# Fitting a minibinder to a polar site on aspartate 1-decarboxylase

How does a small helical protein hold on to a surface that water already solvates well? This site on aspartate 1-decarboxylase mixes acidic side chains, polar groups and exposed backbone with a few nonpolar patches. A binder that covers those polar groups displaces their water, so it needs to offer well-placed partners in return. None of the binders described here has been made or assayed, and both their structures and their binding outcomes are computed.

Target sequence: MMRTLFKSKIHRATVTQADLHYVGSVTVDAALMEAADLLPGELVHIVDIDNGARLETYVIEGERGSGVIGINGAAAHLVHPGDLVILISYAQVDDAEARAFVPRVVHVDADNRIVALGSDASAPVPGSRTERSPQAVVAGG

Starting minibinder: SEPSFEELFQMLENGEVTFEEFKEMVREVAENSGGRYAARAERVIRAGRRWLERYPEEYAEAAAQQ

Predicted complex (target, then binder):
């Protein structure tokens, strides 16, 4: 059985440019791609925190160290410069491998420079179970 | 009516405003909203600064066409 699992995300990055006249894609700083295990042409989901827009597109490589998050094509109607976004990738993972699968979370600053990578192999998912554990009180077991 | 952050960014890209004018206008929009969008406004300003620093020739060409 194959499972679709959260593979990586670039969490709360700032969109740096948007251009309707480019072919539909998202341009991402190569350093961010490397940290998030994203290849050129790879499918990503984009969630816009400021307006709730959700879309999917493919990644193209941007200048390393630039901090670029460039929204290209029709998506520029929905996602605008200055918006906070989450870029999310998924993997198709065999059930046996899925049970030990560890996602990557890339945390960035206001210039989209990496400030933390989410968890090591033993750490909980970003957002900490401590933050979510108070919600488990209402689950009733 | 008051322009959106998106419209202000387009005005910067089109050379219709200088960066100082853009910054002032973005902050005014945020102030007129009771500060609700202050953090977003600063992100928009930062994005405009980055765009201008990376594409100064594109800006100069657009501004010359105004």
């Amino acid at each position: 059985m194959m499972r679709t699992l959260f593979k990586s995300k670039i969490h709360r990055a700032t969109v740096t440019q948007a251009d309707l006249h480019y072919v539909g894609s998202v341009t991402v700083d190569a350093a961010l791609m490397e940290a998030a295990d994203l290849l050129p042409g790879e499918l990503v989901h984009i969630v816009d925190i400021d307006n709730g827009a959700r879309l999917e597109t493919y990644v193209i490589e941007g200048e390393r160290g630039s901090g670029v998050i460039g929204i290209n094509g029709a998506a520029a109607h929905l996602v605008h410069p200055g918006d906070l976004v989450i870029l999310i990738s998924y993997a198709q993972v065999d059930d046996a491998e899925a049970r030990a699968f560890v996602p990557r979370v890339v945390h960035v600053d206001a210039d989209n420079r990496i400030v933390a990578l989410g968890s090591d192999a033993s750490a909980p998912v970003p957002g900490s179970r401590t933050e979510r554990s108070p919600q488990a009180v209402v689950a009733g077991g | 009516s008051e322009p959106s952050f998106e419209e202000l960014f387009q005005m910067l890209e089109n050379g219709e405003v200088t960066f100082e004018e853009f910054k002032e206008m973005v902050r005014e929009v945020a102030e007129n909203s009771g500060g609700r969008y202050a953090a977003r406004a600063e992100r928009v300003i930062r994005a405009g600064r980055r765009w201008l620093e990376r594409y100064p020739e594109e800006y100069a060409e657009a501004a010359a066409q105004q």

The 66-residue binder meets the target mainly through helix 3. There, R40, R43 and R54 form salt bridges with target D83, D50 and E63, respectively, while R46 and R50 both pair with target D111. Binder A47 lies against target T16 and P81. From helix 1, E6 and F9 reach target H80 and P81, and Y55, in the loop after helix 3, rests on target Q17.

Each candidate carries one or more swaps in the binder and is compared with the parent, the best design at that point.

## Helix 1 and the arginines of helix 3

The first candidate combines F9S in helix 1 with R46N in helix 3, and predicted affinity decreases sharply. In the parent, F9 rests on target P81, while R46 lies along target A110 and pairs with D111. Serine offers little nonpolar surface, and asparagine lacks arginine's reach and charge, so either could be responsible. The candidate cannot be placed reliably on the target, and neither swap is kept.

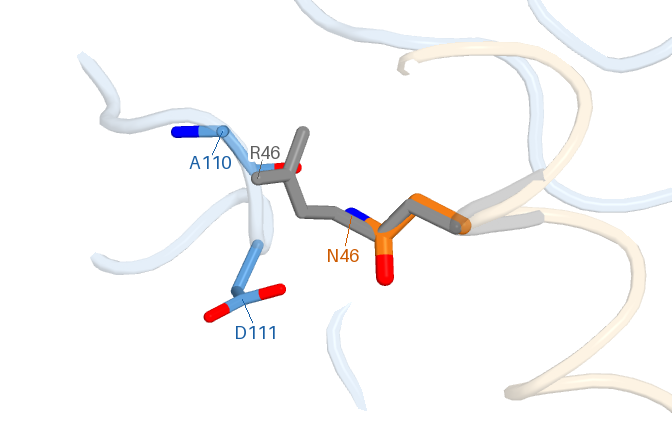
R46N overlaid on the parent's pose, with the old side chain in gray, the new one in orange, and target A110 and D111 in blue. Dashes in these pictures mark polar contacts in a single prediction; the text follows the consensus of the predictions, so the two can differ.

With E6Q and R43Y together, computed binding goes down steeply. The parent's E6 hydrogen-bonds to target H80. Its R43 pairs with target D50, hydrogen-bonds to the G82 backbone and lies against T14, G82 and L84. Tyrosine cannot supply that salt bridge, but the candidate's placement is uncertain and the two effects cannot be separated. The parent stays.

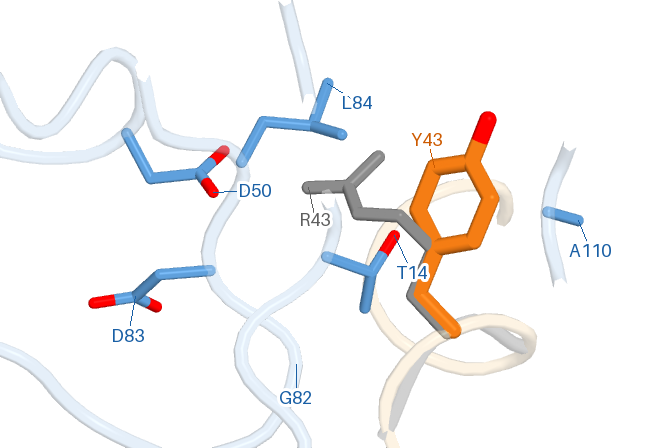
R43Y overlaid on the parent's pose, near target T14, D50, G82 and L84.

E6R alone leaves predicted binding essentially unchanged. Arginine still touches target H80 but makes no hydrogen bond to it, and binder R50 loses its packing and backbone hydrogen bond with target D111. Tolerance of a charge reversal suggests that the glutamate contributes little. The swap is not carried forward.

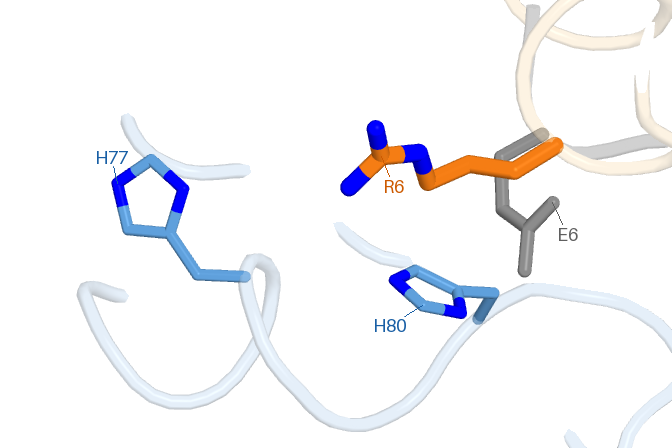
E6R beside target H77 and H80.

For R43L, predicted binding is greatly reduced, and no dependable bound arrangement emerges. Leucine could imitate the hydrocarbon part of arginine against target L84, but its side chain offers nothing to target D50 or the G82 backbone. This single swap suggests that arginine's polar tip matters, and R43 stays.

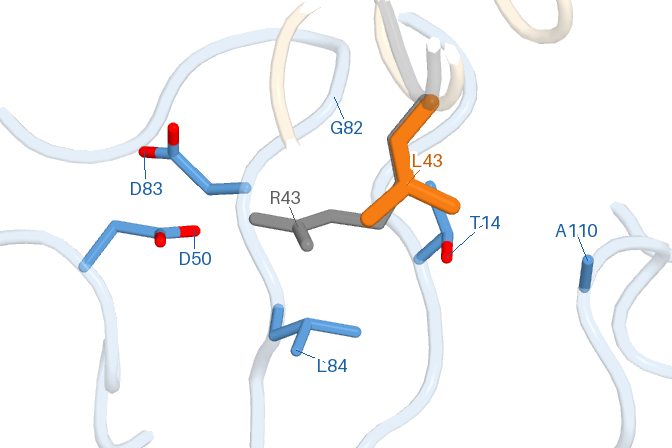
R43L overlaid on the parent's pose, near target T14, D50, G82 and L84.

## Around target H80, D50 and D83

E6P in helix 1 arrives with R40K in helix 3, and predicted affinity increases substantially. P6 keeps contact with target H80 without the hydrogen bond. Where R40 touches target D50 but pairs only with D83, K40 forms salt bridges with both. Lysine's compact charged end may fit better between these carboxylates, and proline may steady the start of helix 1, though neither swap is tested alone. This candidate becomes the parent.

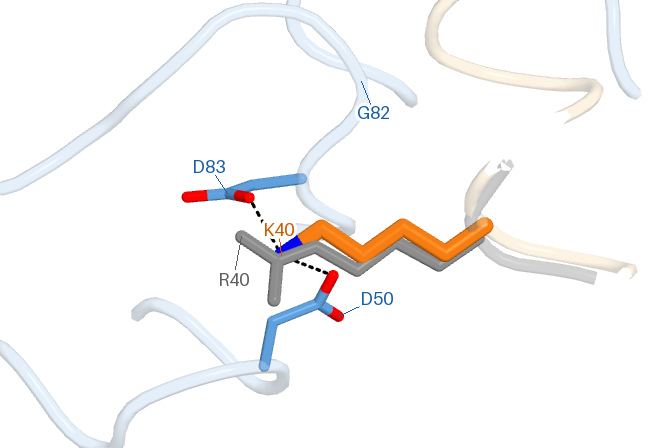
R40K with target D50, G82 and D83.

K40Y follows, and computed binding goes down. Tyrosine touches target D50 and D83 and hydrogen-bonds to D83, but the salt bridges disappear. Elsewhere, binder Y55 gains contact with target Q17, while R43 and R50 lose contact with target T14 and T16, respectively. A neutral hydroxyl seems a poor substitute for positive charge beside these acids, and K40 is retained.

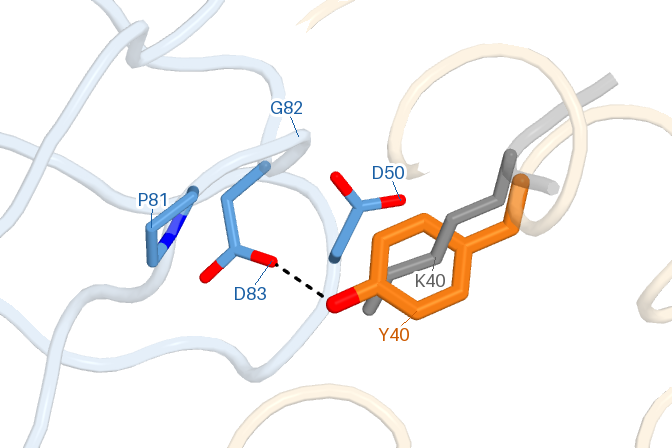
K40Y with target D50, P81, G82 and D83.

## On either side of target T16 and Q17

At the end of helix 3, R54N improves predicted binding. In the current parent, R54 leans on target V68 and no longer has its starting salt bridge. N54 only grazes target S66 and V68, but binder K40 gains contact with target G82 and D83, and binder W51 with target Q17. Binder R43 loses its contact with target T14. Removing a long, unpaired side chain may let the helix settle differently. N54 is carried forward.

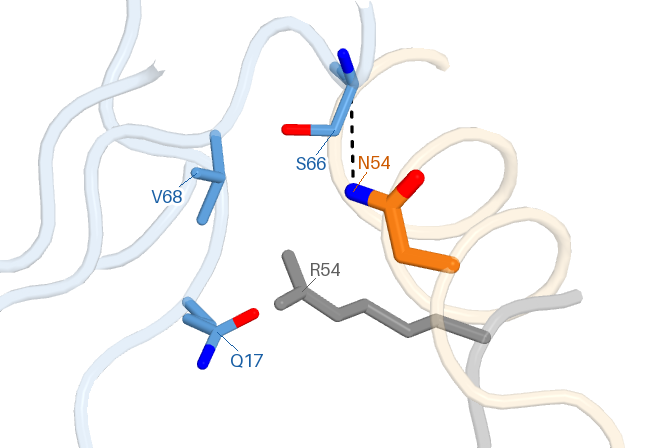
R54N near target Q17, S66 and V68.

Predicted affinity holds about level with F9R in helix 1. Arginine preserves the contact with target P81 and adds a hydrogen bond to the T16 backbone. Meanwhile, binder K40 loses its packing against target D83, and W51 its contact with target Q17. The gain and losses may offset each other, and the parent keeps F9.

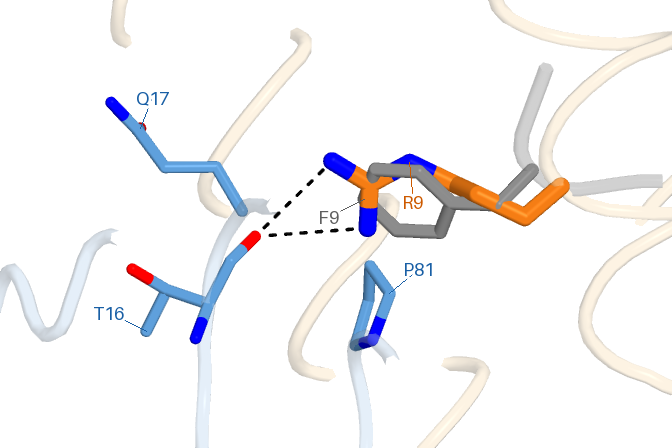
F9R with target T16, Q17 and P81.

## Helix 3 over target P81 and G82

The next candidate carries V44N and A47L, and its computed binding goes down by a wide margin. V44 only skims target P81 and G82, whereas N44 hydrogen-bonds to the P81 backbone. L47 keeps alanine's contacts with target T16 and P81 and also reaches T14. However, binder F9 loses target P81, and K40 loses both its salt bridge with target D50 and its contact with G82. Extra bulk may wedge the surfaces apart, or asparagine may be costly to bury. Both swaps are dropped.

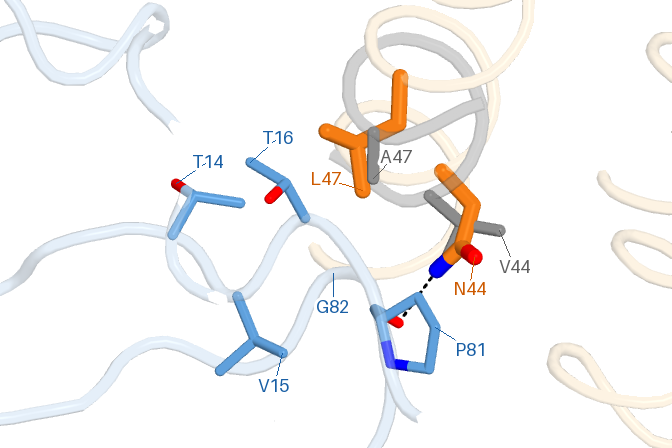
A47L and V44N with target T14, T16, P81 and G82.

R43M brings a large decrease in predicted affinity. Methionine keeps contact with target G82 and L84 and adds T14, but gives up the D50 salt bridge and the G82 backbone hydrogen bond. Binder K40 also loses packing against target G82 and D83. A long, flexible side chain is apparently not enough here, and the parent stands.

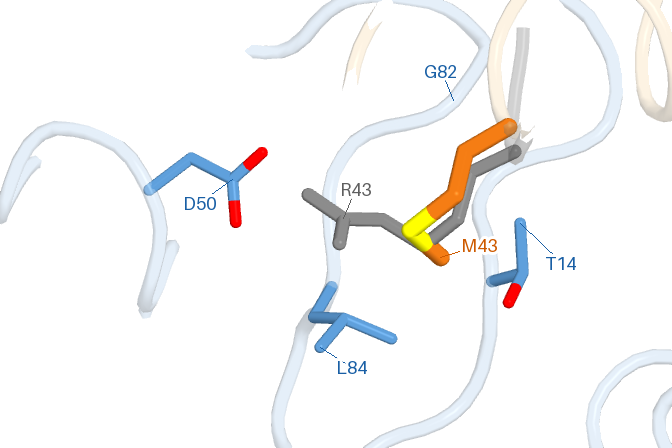
R43M with target T14, D50, G82 and L84.

With R43H, predicted binding is also strongly reduced. Histidine touches target G82 and L84 and hydrogen-bonds to T14, while binder K40 loses packing against target D83. Shorter than arginine and mostly neutral, histidine replaces neither the salt bridge nor the backbone hydrogen bond, which probably explains the loss. R43 remains.

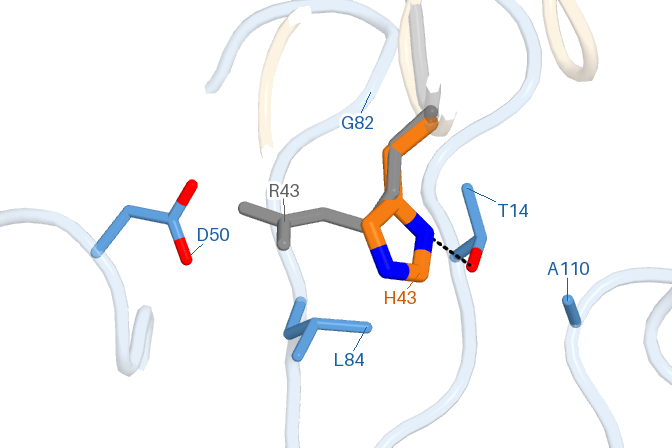
R43H with target T14, D50, G82 and L84.

## The strand carrying target Q17 and D19

Computed binding goes up with W51Y in helix 3. Both rings rest against target Q17, and binder F9 now touches that glutamine too. The smaller ring may leave its neighbors more room, although such similar contacts explain little. Y51 joins the parent.

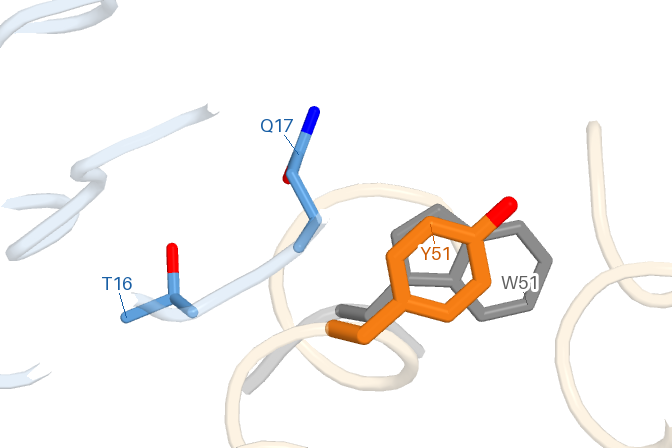
W51Y beside target T16 and Q17.

F9Y adds a hydroxyl to the helix 1 ring, and predicted affinity decreases sharply. Y9 keeps target P81, loses Q17 and hydrogen-bonds to the T16 backbone. Binder R50 also moves away from the like charge of target R113, which should if anything help. The contacts do not readily explain the result, since arginine at position 9 makes the same ones at no evident cost in an earlier parent. F9 stays.

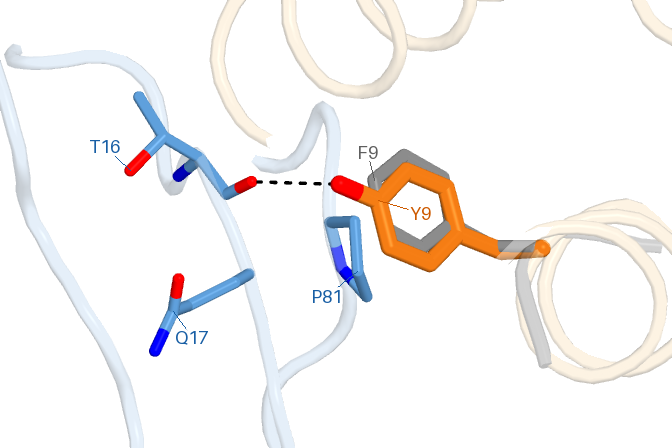
F9Y with target T16, Q17 and P81.

When Y55N in the loop is paired with E58R in helix 4, predicted binding is improved. N55 retains the hydrogen bond to target Q17 without the ring's packing. E58 has no stable partner on the target, whereas R58 forms a salt bridge with target D19 and a hydrogen bond with Y22. Binder F9 loses its contact with target Q17. Replacing a negative charge with a positive one near an aspartate is a plausible benefit, but the swaps are not tested separately. Both are carried forward.

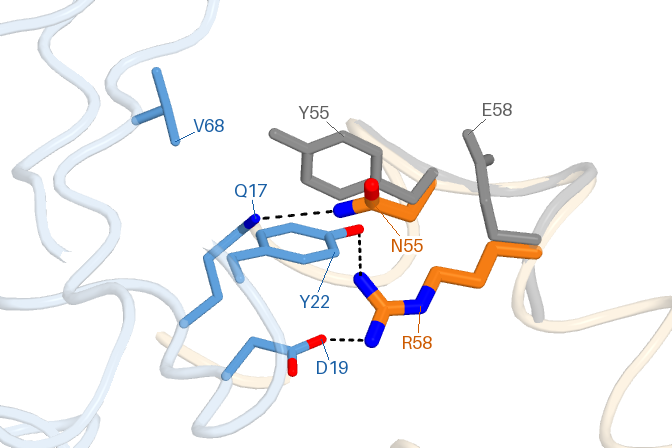
Y55N and E58R with target Q17, D19, Y22 and V68.

## The target's D111 loop, the binder's outer surface and the central patch

R46A shortens a helix 3 side chain, and computed binding goes down heavily. Alanine reaches neither target A110 nor D111, so the packing and salt bridge both vanish. Binder R50 gains packing and a backbone hydrogen bond with target D111, but this apparently cannot compensate. The parent keeps R46.

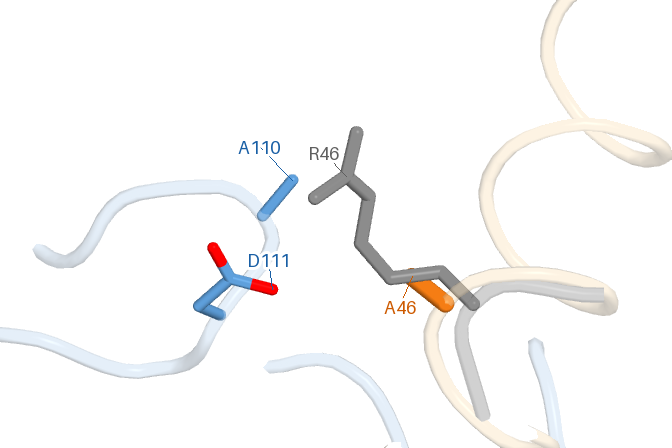
R46A beside target A110 and D111.

E24A in helix 2 and Q65R in helix 4 leave predicted binding about unchanged. Neither position holds a lasting contact with the target before or after, which suggests that making the binder more positive does little without a nearby partner. Neither swap is adopted.

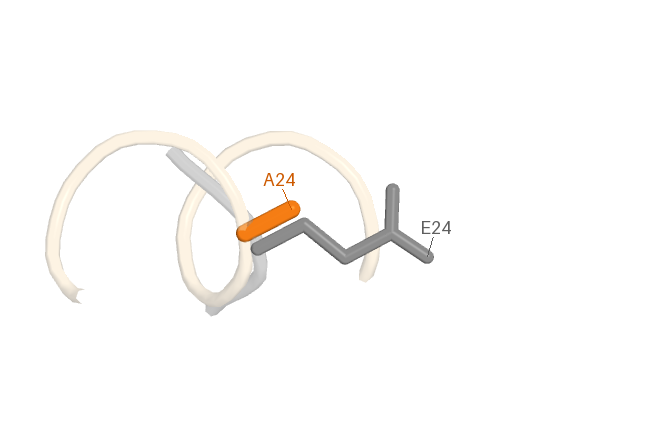
E24A, with no target residue close enough to be drawn.

Combining F9R in helix 1 with R43Y in helix 3 greatly decreases predicted affinity. The parent's F9 covers target P81, and its R43 engages target D50, G82 and L84, but the candidate's position is too uncertain to assign new contacts. Because F9R alone is tolerated in an earlier parent, R43Y is the likelier cause. The parent is retained.

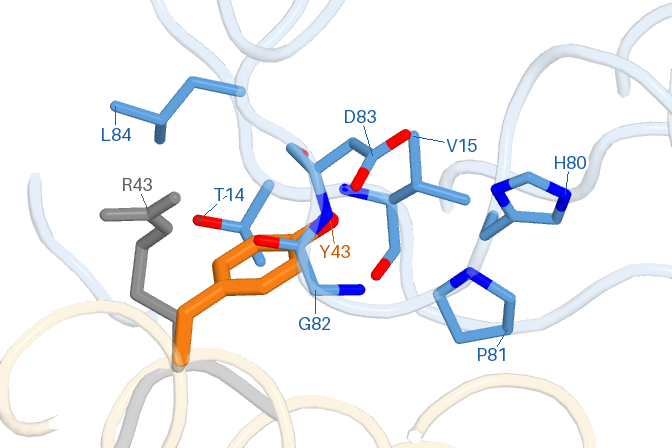
R43Y overlaid on the parent's pose, near target T14, P81, G82, D83 and L84.

## The whole interface

The best design carries E6P, R40K, W51Y, R54N, Y55N and E58R. Its predicted binding is far better than that of the starting design, and its interface is modelled with confidence.

Final sequence: SEPSFPELFQMLENGEVTFEEFKEMVREVAENSGGRYAAKAERVIRAGRRYLENNPERYAEAAAQQ

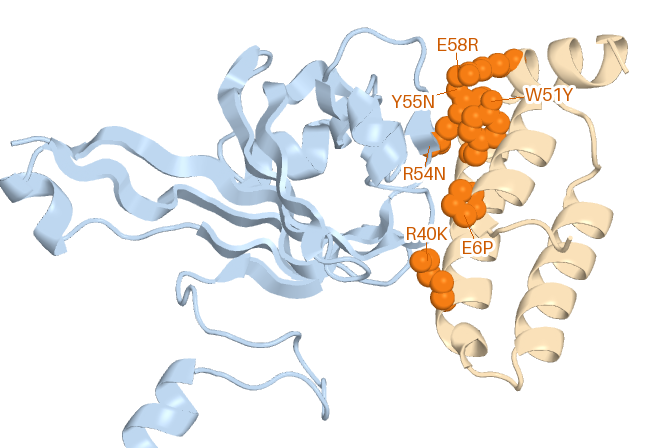
The final complex, with the target in pale blue, the binder in pale orange and side chains that differ from the start as orange spheres.

The predictions favor positive side chains placed directly against the target's aspartates. Binder K40 spans target D50 and D83, R43 joins target D50 and the G82 backbone, R46 and R50 pair with target D111, and R58 reaches target D19 and Y22. Single swaps support K40, R43 and R46 most directly, and no replacement tried at position 43 is tolerated.

Between these charges, the predictions favor modest packing: phenylalanine at 9 against target P81, alanine at 47 against target T16 and P81, and tyrosine over tryptophan at 51 against target Q17. Short polar side chains suit the end of helix 3 and its loop, where N54 hydrogen-bonds to the target S66 backbone in the final model and N55 to target Q17. Position 6 can touch target H80 without a hydrogen bond.

The changes to avoid, by these predictions, are neutral residues at 40, 43 or 46, tyrosine at 9, and asparagine at 44 combined with leucine at 47. Several of them add a hydrogen bond and still lower computed binding, so each new contact has to be weighed against what the rest of the interface loses.